Researcher: What surface does the binder cover on this target, the SpoVT-AbrB domain-containing protein from Desulfurococcaceae? We start from a minibinder of 71 residues.

Target sequence: MSQESKETGGSKPDINKLLAIVPPASELKKKETSIKEKRIRVQFDSSLDPSKMKIPTELAKMLGIKEGDTVELVVAGKKKFTYTATLFESSDTNVVYAHPDELARQGVANNSIATVRRVH

Starting binder: QSKEDVINTLLEWYNESPDFRKYAKDVFRGRGGGDDDDDAIDAYFRAATDLYDRRGLKNPEEIKAALARYR

Modelled complex:
Amino acid sequence: MSQESKETGGSKPDINKLLAIVPPASELKKKETSIKEKRIRVQFDSSLDPSKMKIPTELAKMLGIKEGDTVELVVAGKKKFTYTATLFESSDTNVVYAHPDELARQGVANNSIATVRRVH
Amino acid sequence: QSKEDVINTLLEWYNESPDFRKYAKDVFRGRGGGDDDDDAIDAYFRAATDLYDRRGLKNPEEIKAALARYR
């Protein structure tokens, strides 16, 4: 009907459309178990080394984070803090732990919502 | 329910449900102080915390319903 937006150079109608409509039989190369970042609560733990962040092992697995990886905590969309990941077992996979000094100085409150992500 | 439990439930909904993520962003669309989806989500969780603290809403479903009225 009104499908005049030429999908091809107006020469071979079916072959180019078939190539453009490759069904994603492999579900578009996406892996639901591998995400790049997640919103979580950040809790203060003054017993931690200031350079480290404790991350639940299951959360790290979802984010592709291994022990010792560099991770970033982003608060309020613009305050960024970098840590070395240390993994631990926890039933609460929606929380990470970090030393309070720098976070509190930058106005981050205990139990704030933040985003954690792996930095390559 | 403690505040931590309520917020964790909302976080689980946000992280697991694309429909909830879209809903939460839409509640404060244009009110978060920028074009960034992160600003809208920050506003959502701040409002949720405020409902817990100020209104005593300790049920995540009640908080969600109350915030839905802001759209």

Modeller: It covers a patch of strands and neighbouring loops, where the target's Arg39 and Arg41 lie near its hydrophobic Ile40 and Ile113 and its polar Asp92 and Asn94. The binder meets them with its first and third helices. All structures and binding effects here are computed, not measured, and may be mistaken. Each candidate is compared with the parent sequence, meaning the best design so far.

Researcher: The binder's Tyr14 rests against target Arg39, while its Asp42 forms a salt bridge with that arginine and touches target Ala76. Does Y14W with D42V improve recognition?

Modeller: No, predicted recognition worsens, and the candidate cannot be placed reliably on the target. Valine gives up the charge that pairs with the arginine, and tryptophan needs more room, so either could be responsible.

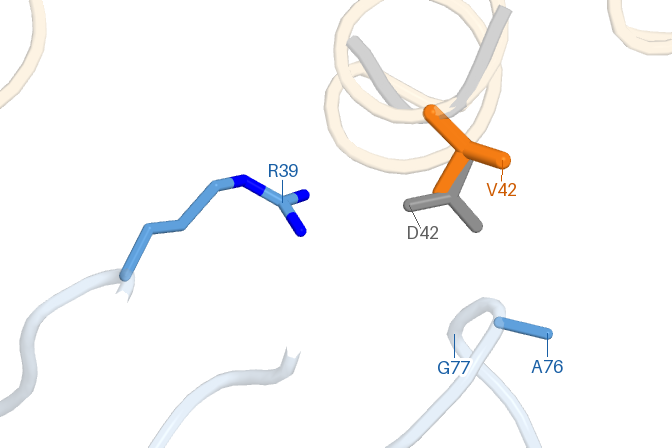
D42V overlaid on the parent's pose near target Arg39, Ala76 and Gly77, with the old side chain gray, the new one orange and target residues blue. Only one of the repeated predictions is pictured each time, with dashes for its possible hydrogen bonds; the description keeps to bonds found in a majority of the models.

Researcher: The binder's Ala48, in the third helix, has no lasting contact with the target. If A48V were the only difference, would binding remain the same?

Modeller: No, it is predicted to decrease, and the bound arrangement is uncertain. Contacts do not explain this, though branched valine generally suits a helix less well than alanine.

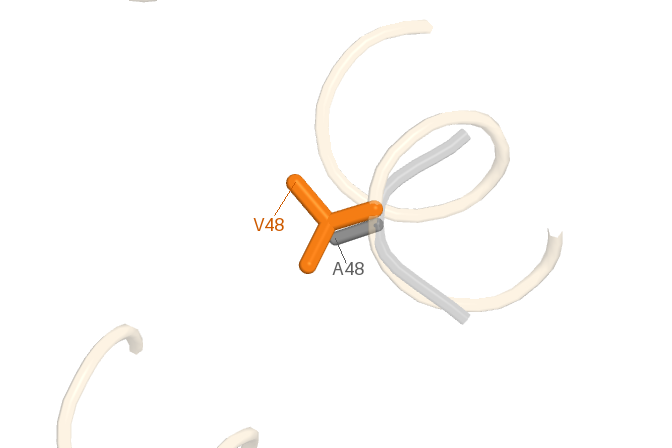
A48V overlaid on the parent's pose, with no target residue close enough to draw.

Researcher: In the first helix, binder Asn8 hydrogen-bonds to target Arg41 and Asp92, and binder Leu11 nestles among target Arg39, Ile40, Arg41 and Ile113. What affinity change is expected for N8Q with L11W?

Modeller: A predicted decrease, with no dependable picture of the complex. Both mutations enlarge side chains that may already fit closely, but their effects cannot be separated.

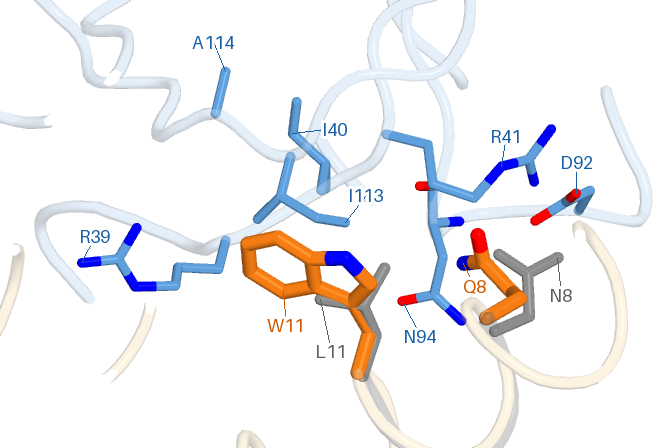
N8Q and L11W overlaid on the parent's pose near target Arg39, Ile40, Arg41, Asp92 and Ile113.

Researcher: Is N8W alone, replacing that same partner of target Arg41 and Asp92, predicted to give the better binder?

Modeller: No, it is predicted worse, and its placement is unclear. A bulky indole probably cannot reproduce the hydrogen bonds of a small amide that both donates and accepts them.

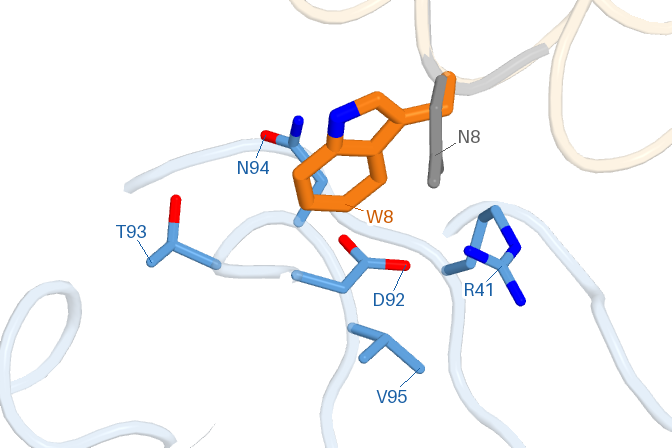
N8W overlaid on the parent's pose near target Arg41, Asp92 and Asn94.

Researcher: Y14I replaces the ring lying against target Arg39, and Y23D changes a second-helix residue with no regular target contact. Does the pair improve recognition?

Modeller: Yes, modelled recognition improves, and both mutations enter the parent sequence. Binder Ile14 only grazes target Arg39, and binder Asp23 finds no stable partner on the target. Elsewhere, binder Leu11 gains contact with target Asn94, while binder Arg21 comes near the like charge of target Arg39. These mixed changes do not clearly explain the gain.

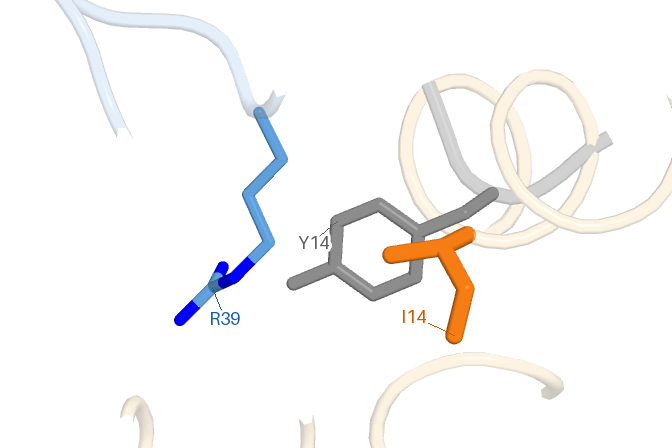
Y14I beside target Arg39.

Researcher: Besides Arg21 near that charge, the binder has Ile41 leaning on target Arg39. With R21H and I41T as the only differences, would binding stay the same?

Modeller: No, it is predicted to fall sharply, leaving no trustworthy pose. Histidine should ease the repulsion, so I suspect polar threonine is a poor cover for the arginine's carbon chain, but neither mutation is isolated.

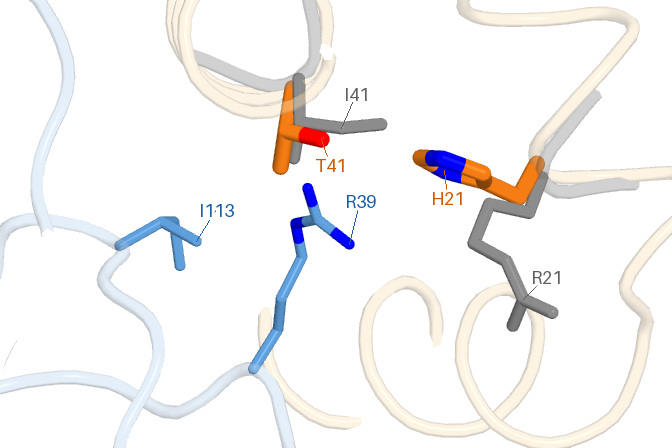
R21H and I41T overlaid on the parent's pose near target Arg39 and Ile113.

Researcher: Binder Glu12, in the first helix, now only brushes target Asn94. What is the expected affinity change for E12D?

Modeller: A large predicted increase, so E12D is carried forward. Binder Asp12 hydrogen-bonds to target Asn94, which binder Asn8 now touches too. Binder Ile14 settles against target Arg39, and binder Arg21 is no longer close to that charge. The mutation keeps the acid and removes one methylene, which suggests that the shorter reach lets the helix seat better.

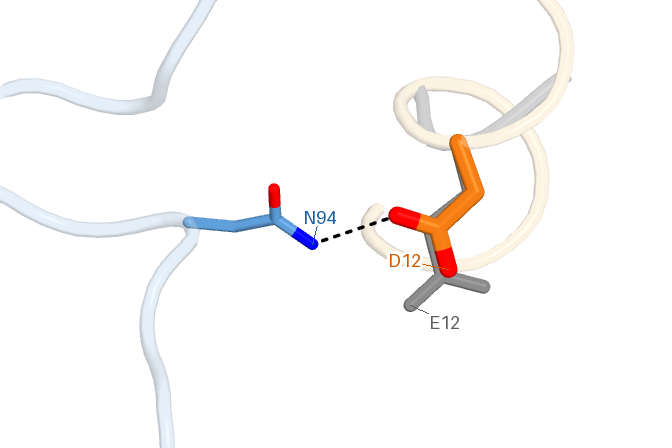
E12D beside target Asn94.

Researcher: The binder's Ile14 and Ile41 both lie against target Arg39. Is the candidate with I14W and I41V predicted to bind better?

Modeller: No, it is predicted worse. Both new residues still touch the arginine, and binder Val41 also reaches target Ile113, so lost contacts are not the explanation. Tryptophan's bulk may be awkward here.

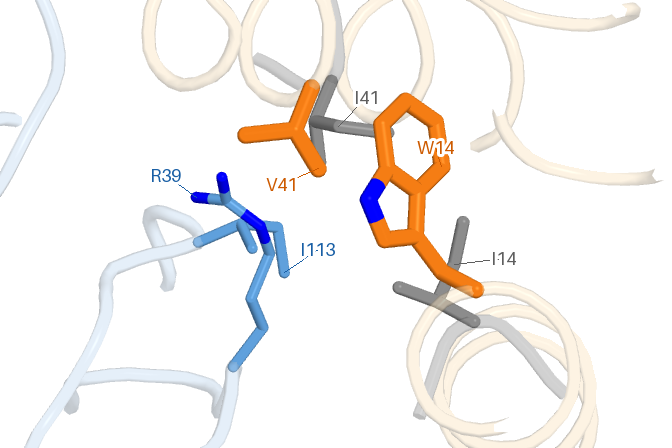
I14W and I41V beside target Arg39 and Ile113.

Researcher: Binder Leu11 touches target Arg39, Ile40, Arg41, Asn94 and Ile113, and binder Phe45 meets that same Ile113 from the third helix. Does L11E with F45I improve recognition?

Modeller: No, predicted recognition worsens greatly, and no convincing complex emerges. Burying a carboxylate while removing an aromatic ring probably disrupts the hydrophobic centre of the interface, despite the arginines nearby.

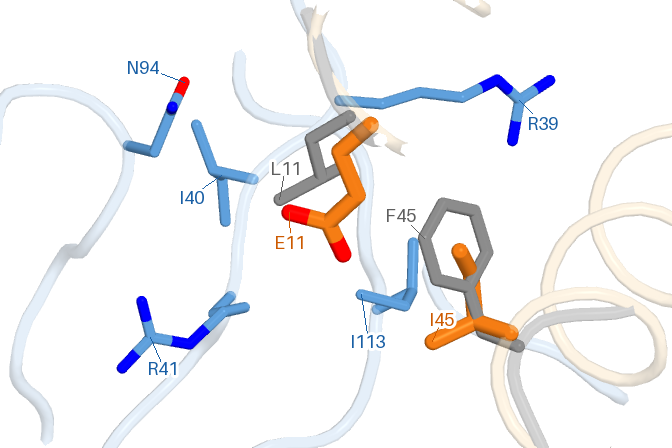
L11E and F45I overlaid on the parent's pose near target Arg39, Ile40, Arg41 and Ile113.

Researcher: Binder Glu4, early in the first helix, now forms a salt bridge with target Arg41, and binder Ile41 still touches target Arg39. Would binding be unchanged by E4N with I41V?

Modeller: No, it is predicted to increase, and both join the parent sequence. Binder Asn4 lies against target Arg41 and hydrogen-bonds to target Asn111. Binder Val41 keeps its contact with target Arg39, while binder Ile14 eases away. The new hydrogen bond may outweigh an exposed salt bridge, although valine could also contribute.

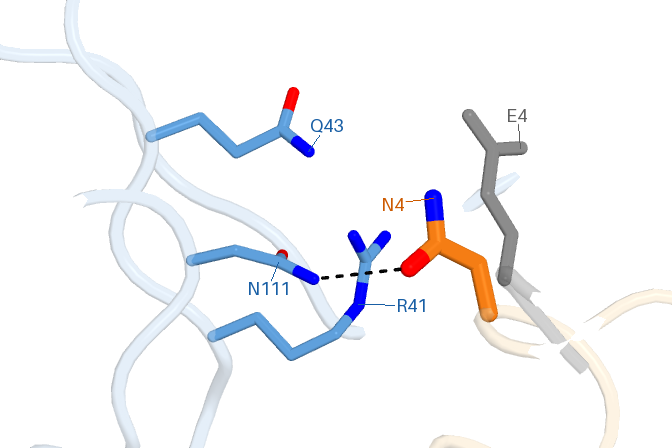
E4N beside target Arg41, Gln43 and Asn111.

Researcher: Binder Asp12 hydrogen-bonds to target Asn94, and binder Ile14 just skims target Arg39. What affinity change is expected from D12L with I14N?

Modeller: A large computed decrease. Binder Leu12 holds no stable contact with the target, while binder Asn14 remains marginal against the arginine. Leucine's side chain cannot hydrogen-bond, which is the likelier cause, though asparagine may also weaken the helix.

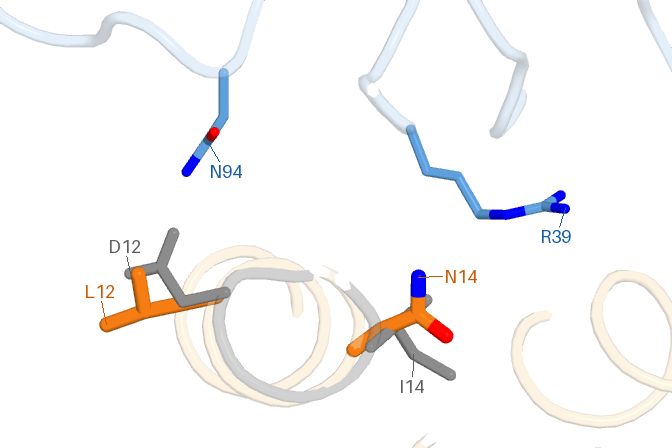
D12L and I14N beside target Arg39 and Asn94.

Researcher: N4E replaces the residue touching target Arg41 and Asn111, and R46D reverses a third-helix charge with no consistent target contact. Is this candidate predicted to bind better?

Modeller: No, it is predicted far worse, with no reliable pose. Restoring glutamate may cost the hydrogen bond to target Asn111, and another acid could strain the binder's already acidic third helix.

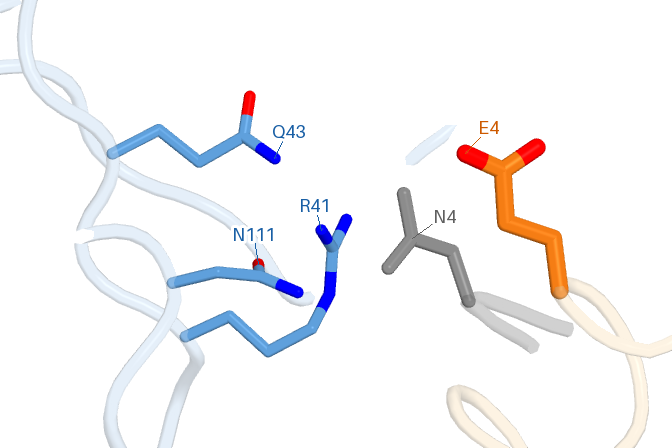
N4E overlaid on the parent's pose near target Arg41, Gln43 and Asn111.

Researcher: Binder Glu16, at the end of the first helix, has no persistent partner on the target. Does E16D improve recognition?

Modeller: No, predicted recognition is essentially unaffected, so the parent sequence stays. Aspartate finds no partner either, and shortening an acid presumably matters little without one.

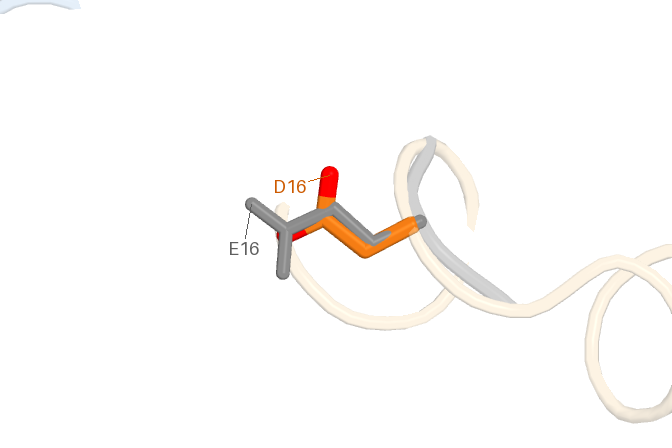
E16D, with no target residue close enough to draw.

Researcher: Binder Pro18, in the second helix, also lacks a lasting target contact. If P18H were the only difference, would binding remain the same?

Modeller: Yes, it is predicted to stay about the same, and the mutation is not kept. Histidine makes no sustained contact, which suggests this position contributes little to the interface.

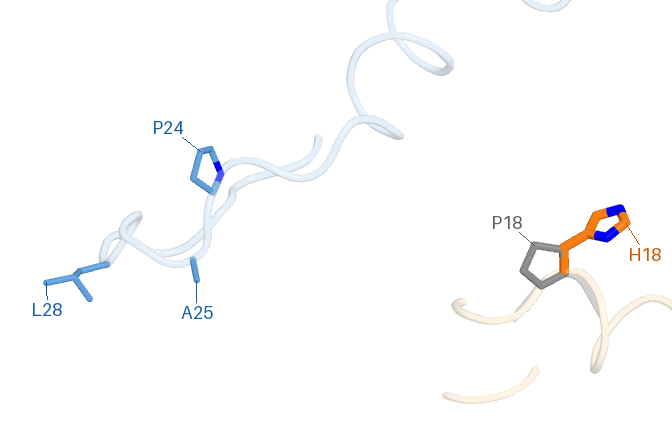
P18H with target Pro24, Ala25 and Leu28.

Researcher: D12A changes the hydrogen-bond partner of target Asn94, and K22M a second-helix lysine with no regular target contact. What is the expected affinity change?

Modeller: A steep predicted drop, and the candidate's placement is unresolved. Alanine, like leucine, cannot supply that hydrogen bond. This again points to binder Asp12, though both replacements come with a second mutation.

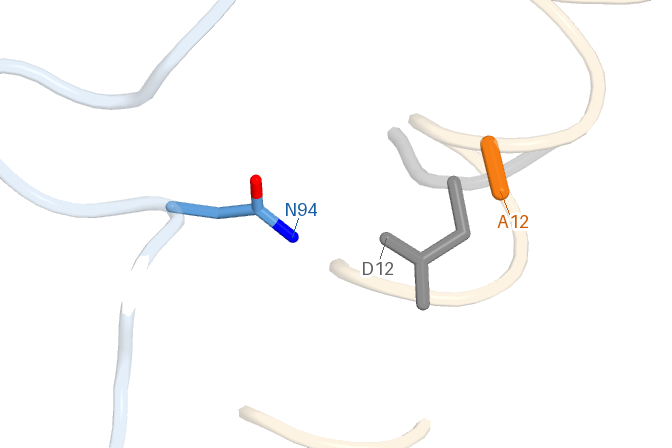
D12A beside target Asn94.

Researcher: Take N4E, at the contact with target Arg41 and Asn111, together with A24V, at a second-helix site without a stable target partner. Is that predicted to be the better binder?

Modeller: No, it is predicted much worse, without a credible bound arrangement. Both candidates that restore glutamate fare badly, supporting a preference for asparagine, but valine might also disturb the binder's own packing.

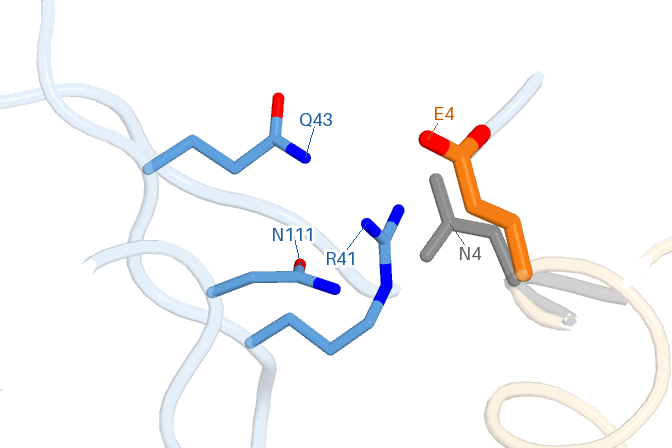
N4E overlaid on the parent's pose beside target Arg41, Gln43 and Asn111.

Researcher: Binder Leu11 sits among target Arg39, Ile40, Arg41 and Ile113, whereas binder Lys22 has no lasting contact. Does L11A with K22M improve recognition?

Modeller: No, modelled recognition is far poorer, and the pose is uncertain. Alanine probably leaves a hollow at the centre of the interface. However, K22M is also in the D12A candidate, so it could be doing harm of its own.

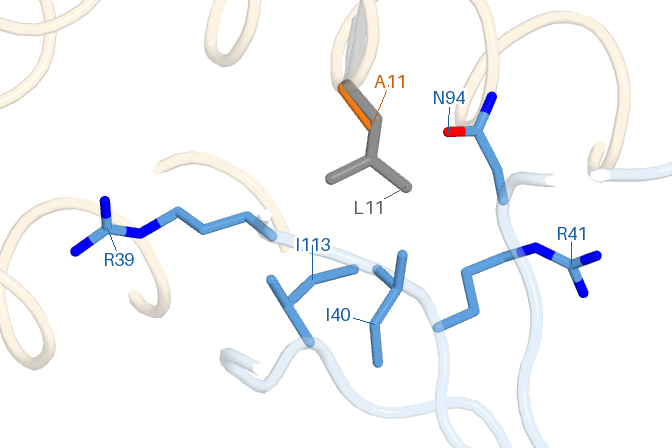
L11A overlaid on the parent's pose near target Arg39, Ile40, Arg41 and Ile113.

Researcher: N4Q lengthens the amide that touches target Arg41 and bonds to target Asn111. With that difference alone, would binding remain the same?

Modeller: No, it is expected to decrease. Binder Gln4 still lies against the arginine but hydrogen-bonds to target Asp92 instead. The extra methylene seems to steer the amide to a less useful partner.

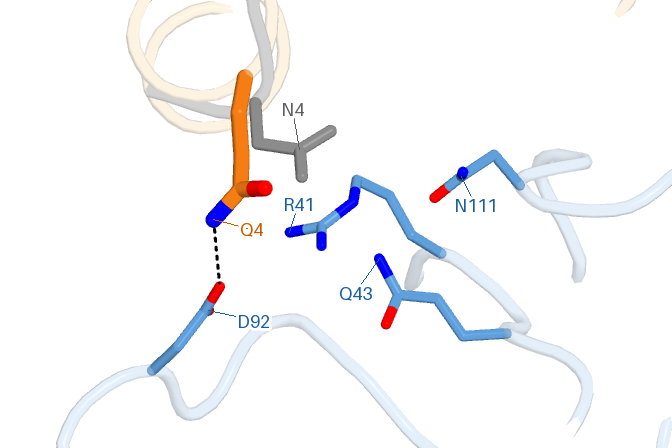
N4Q beside target Arg41, Gln43, Asp92 and Asn111.

Researcher: Binder Arg29 is in a loop with no persistent target contact, and binder Asp42 now rests on target Ala76. What affinity change is expected for R29V with D42L?

Modeller: A large predicted decrease. Binder Val29 gains no stable contact, and binder Leu42 still touches target Ala76. Binder Asp37 gains a salt bridge with target Arg39, while binder Asp36 loses one with target Lys78. The acidic stretch may be shifting unfavorably, through either mutation.

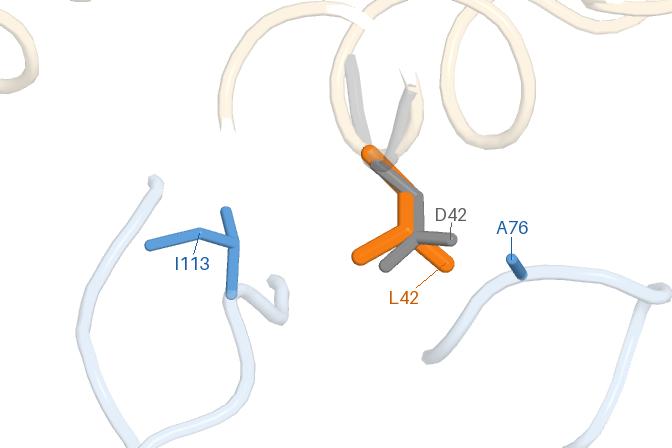
D42L beside target Ala76 and Ile113.

Researcher: Which design is best overall?

Modeller: The one carrying E4N, E12D, Y14I, Y23D and I41V. It is predicted to bind far better than the start, with a confidently modelled interface.

Final binder: QSKNDVINTLLDWINESPDFRKDAKDVFRGRGGGDDDDDAVDAYFRAATDLYDRRGLKNPEEIKAALARYR

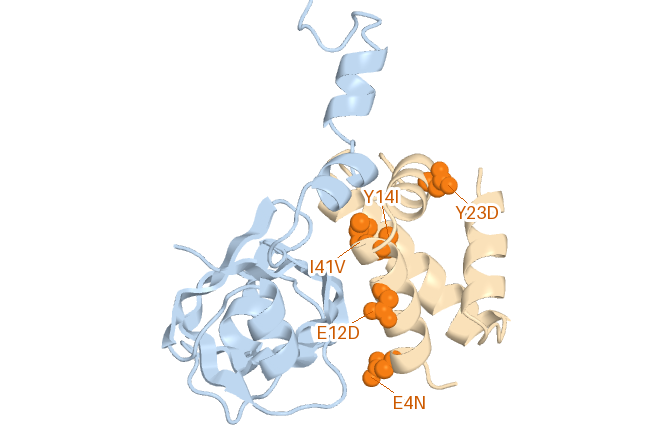
The whole final complex, with the target pale blue, the binder pale orange and side chains that differ from the start as orange spheres.

Researcher: What does this target want from a binder?

Modeller: The predictions favor a hydrophobic centre bordered by short polar side chains. Binder Leu11 sits against the target strand from Arg39 to Arg41 and shares target Ile113 with binder Phe45. The binder's Ile7 and Val41 cover target Arg41 and Arg39 respectively.

Around them, binder Asn4 hydrogen-bonds to target Asn111, binder Asn8 to target Arg41 and Asp92, and binder Asp12 to target Asn94. Single mutations give the clearest lesson about length: the predictions prefer aspartate to glutamate at binder position 12, and asparagine to glutamine at position 4.

Other modelled contacts are untested by mutation. The binder's Asn15 and Asp39 bond to the backbones of target Arg39 and Gly77, and its Asp36 and Asp38 pair with target Lys78 and Arg39, respectively.

In the binder, the predictions disfavor tryptophan at position 8 and valine at 48. Less certainly, because the mutations come in pairs, they argue against enlarging, shrinking or charging Leu11, placing tryptophan at 14 or threonine at 41, and trading Asp12 or Asp42 for a nonpolar side chain.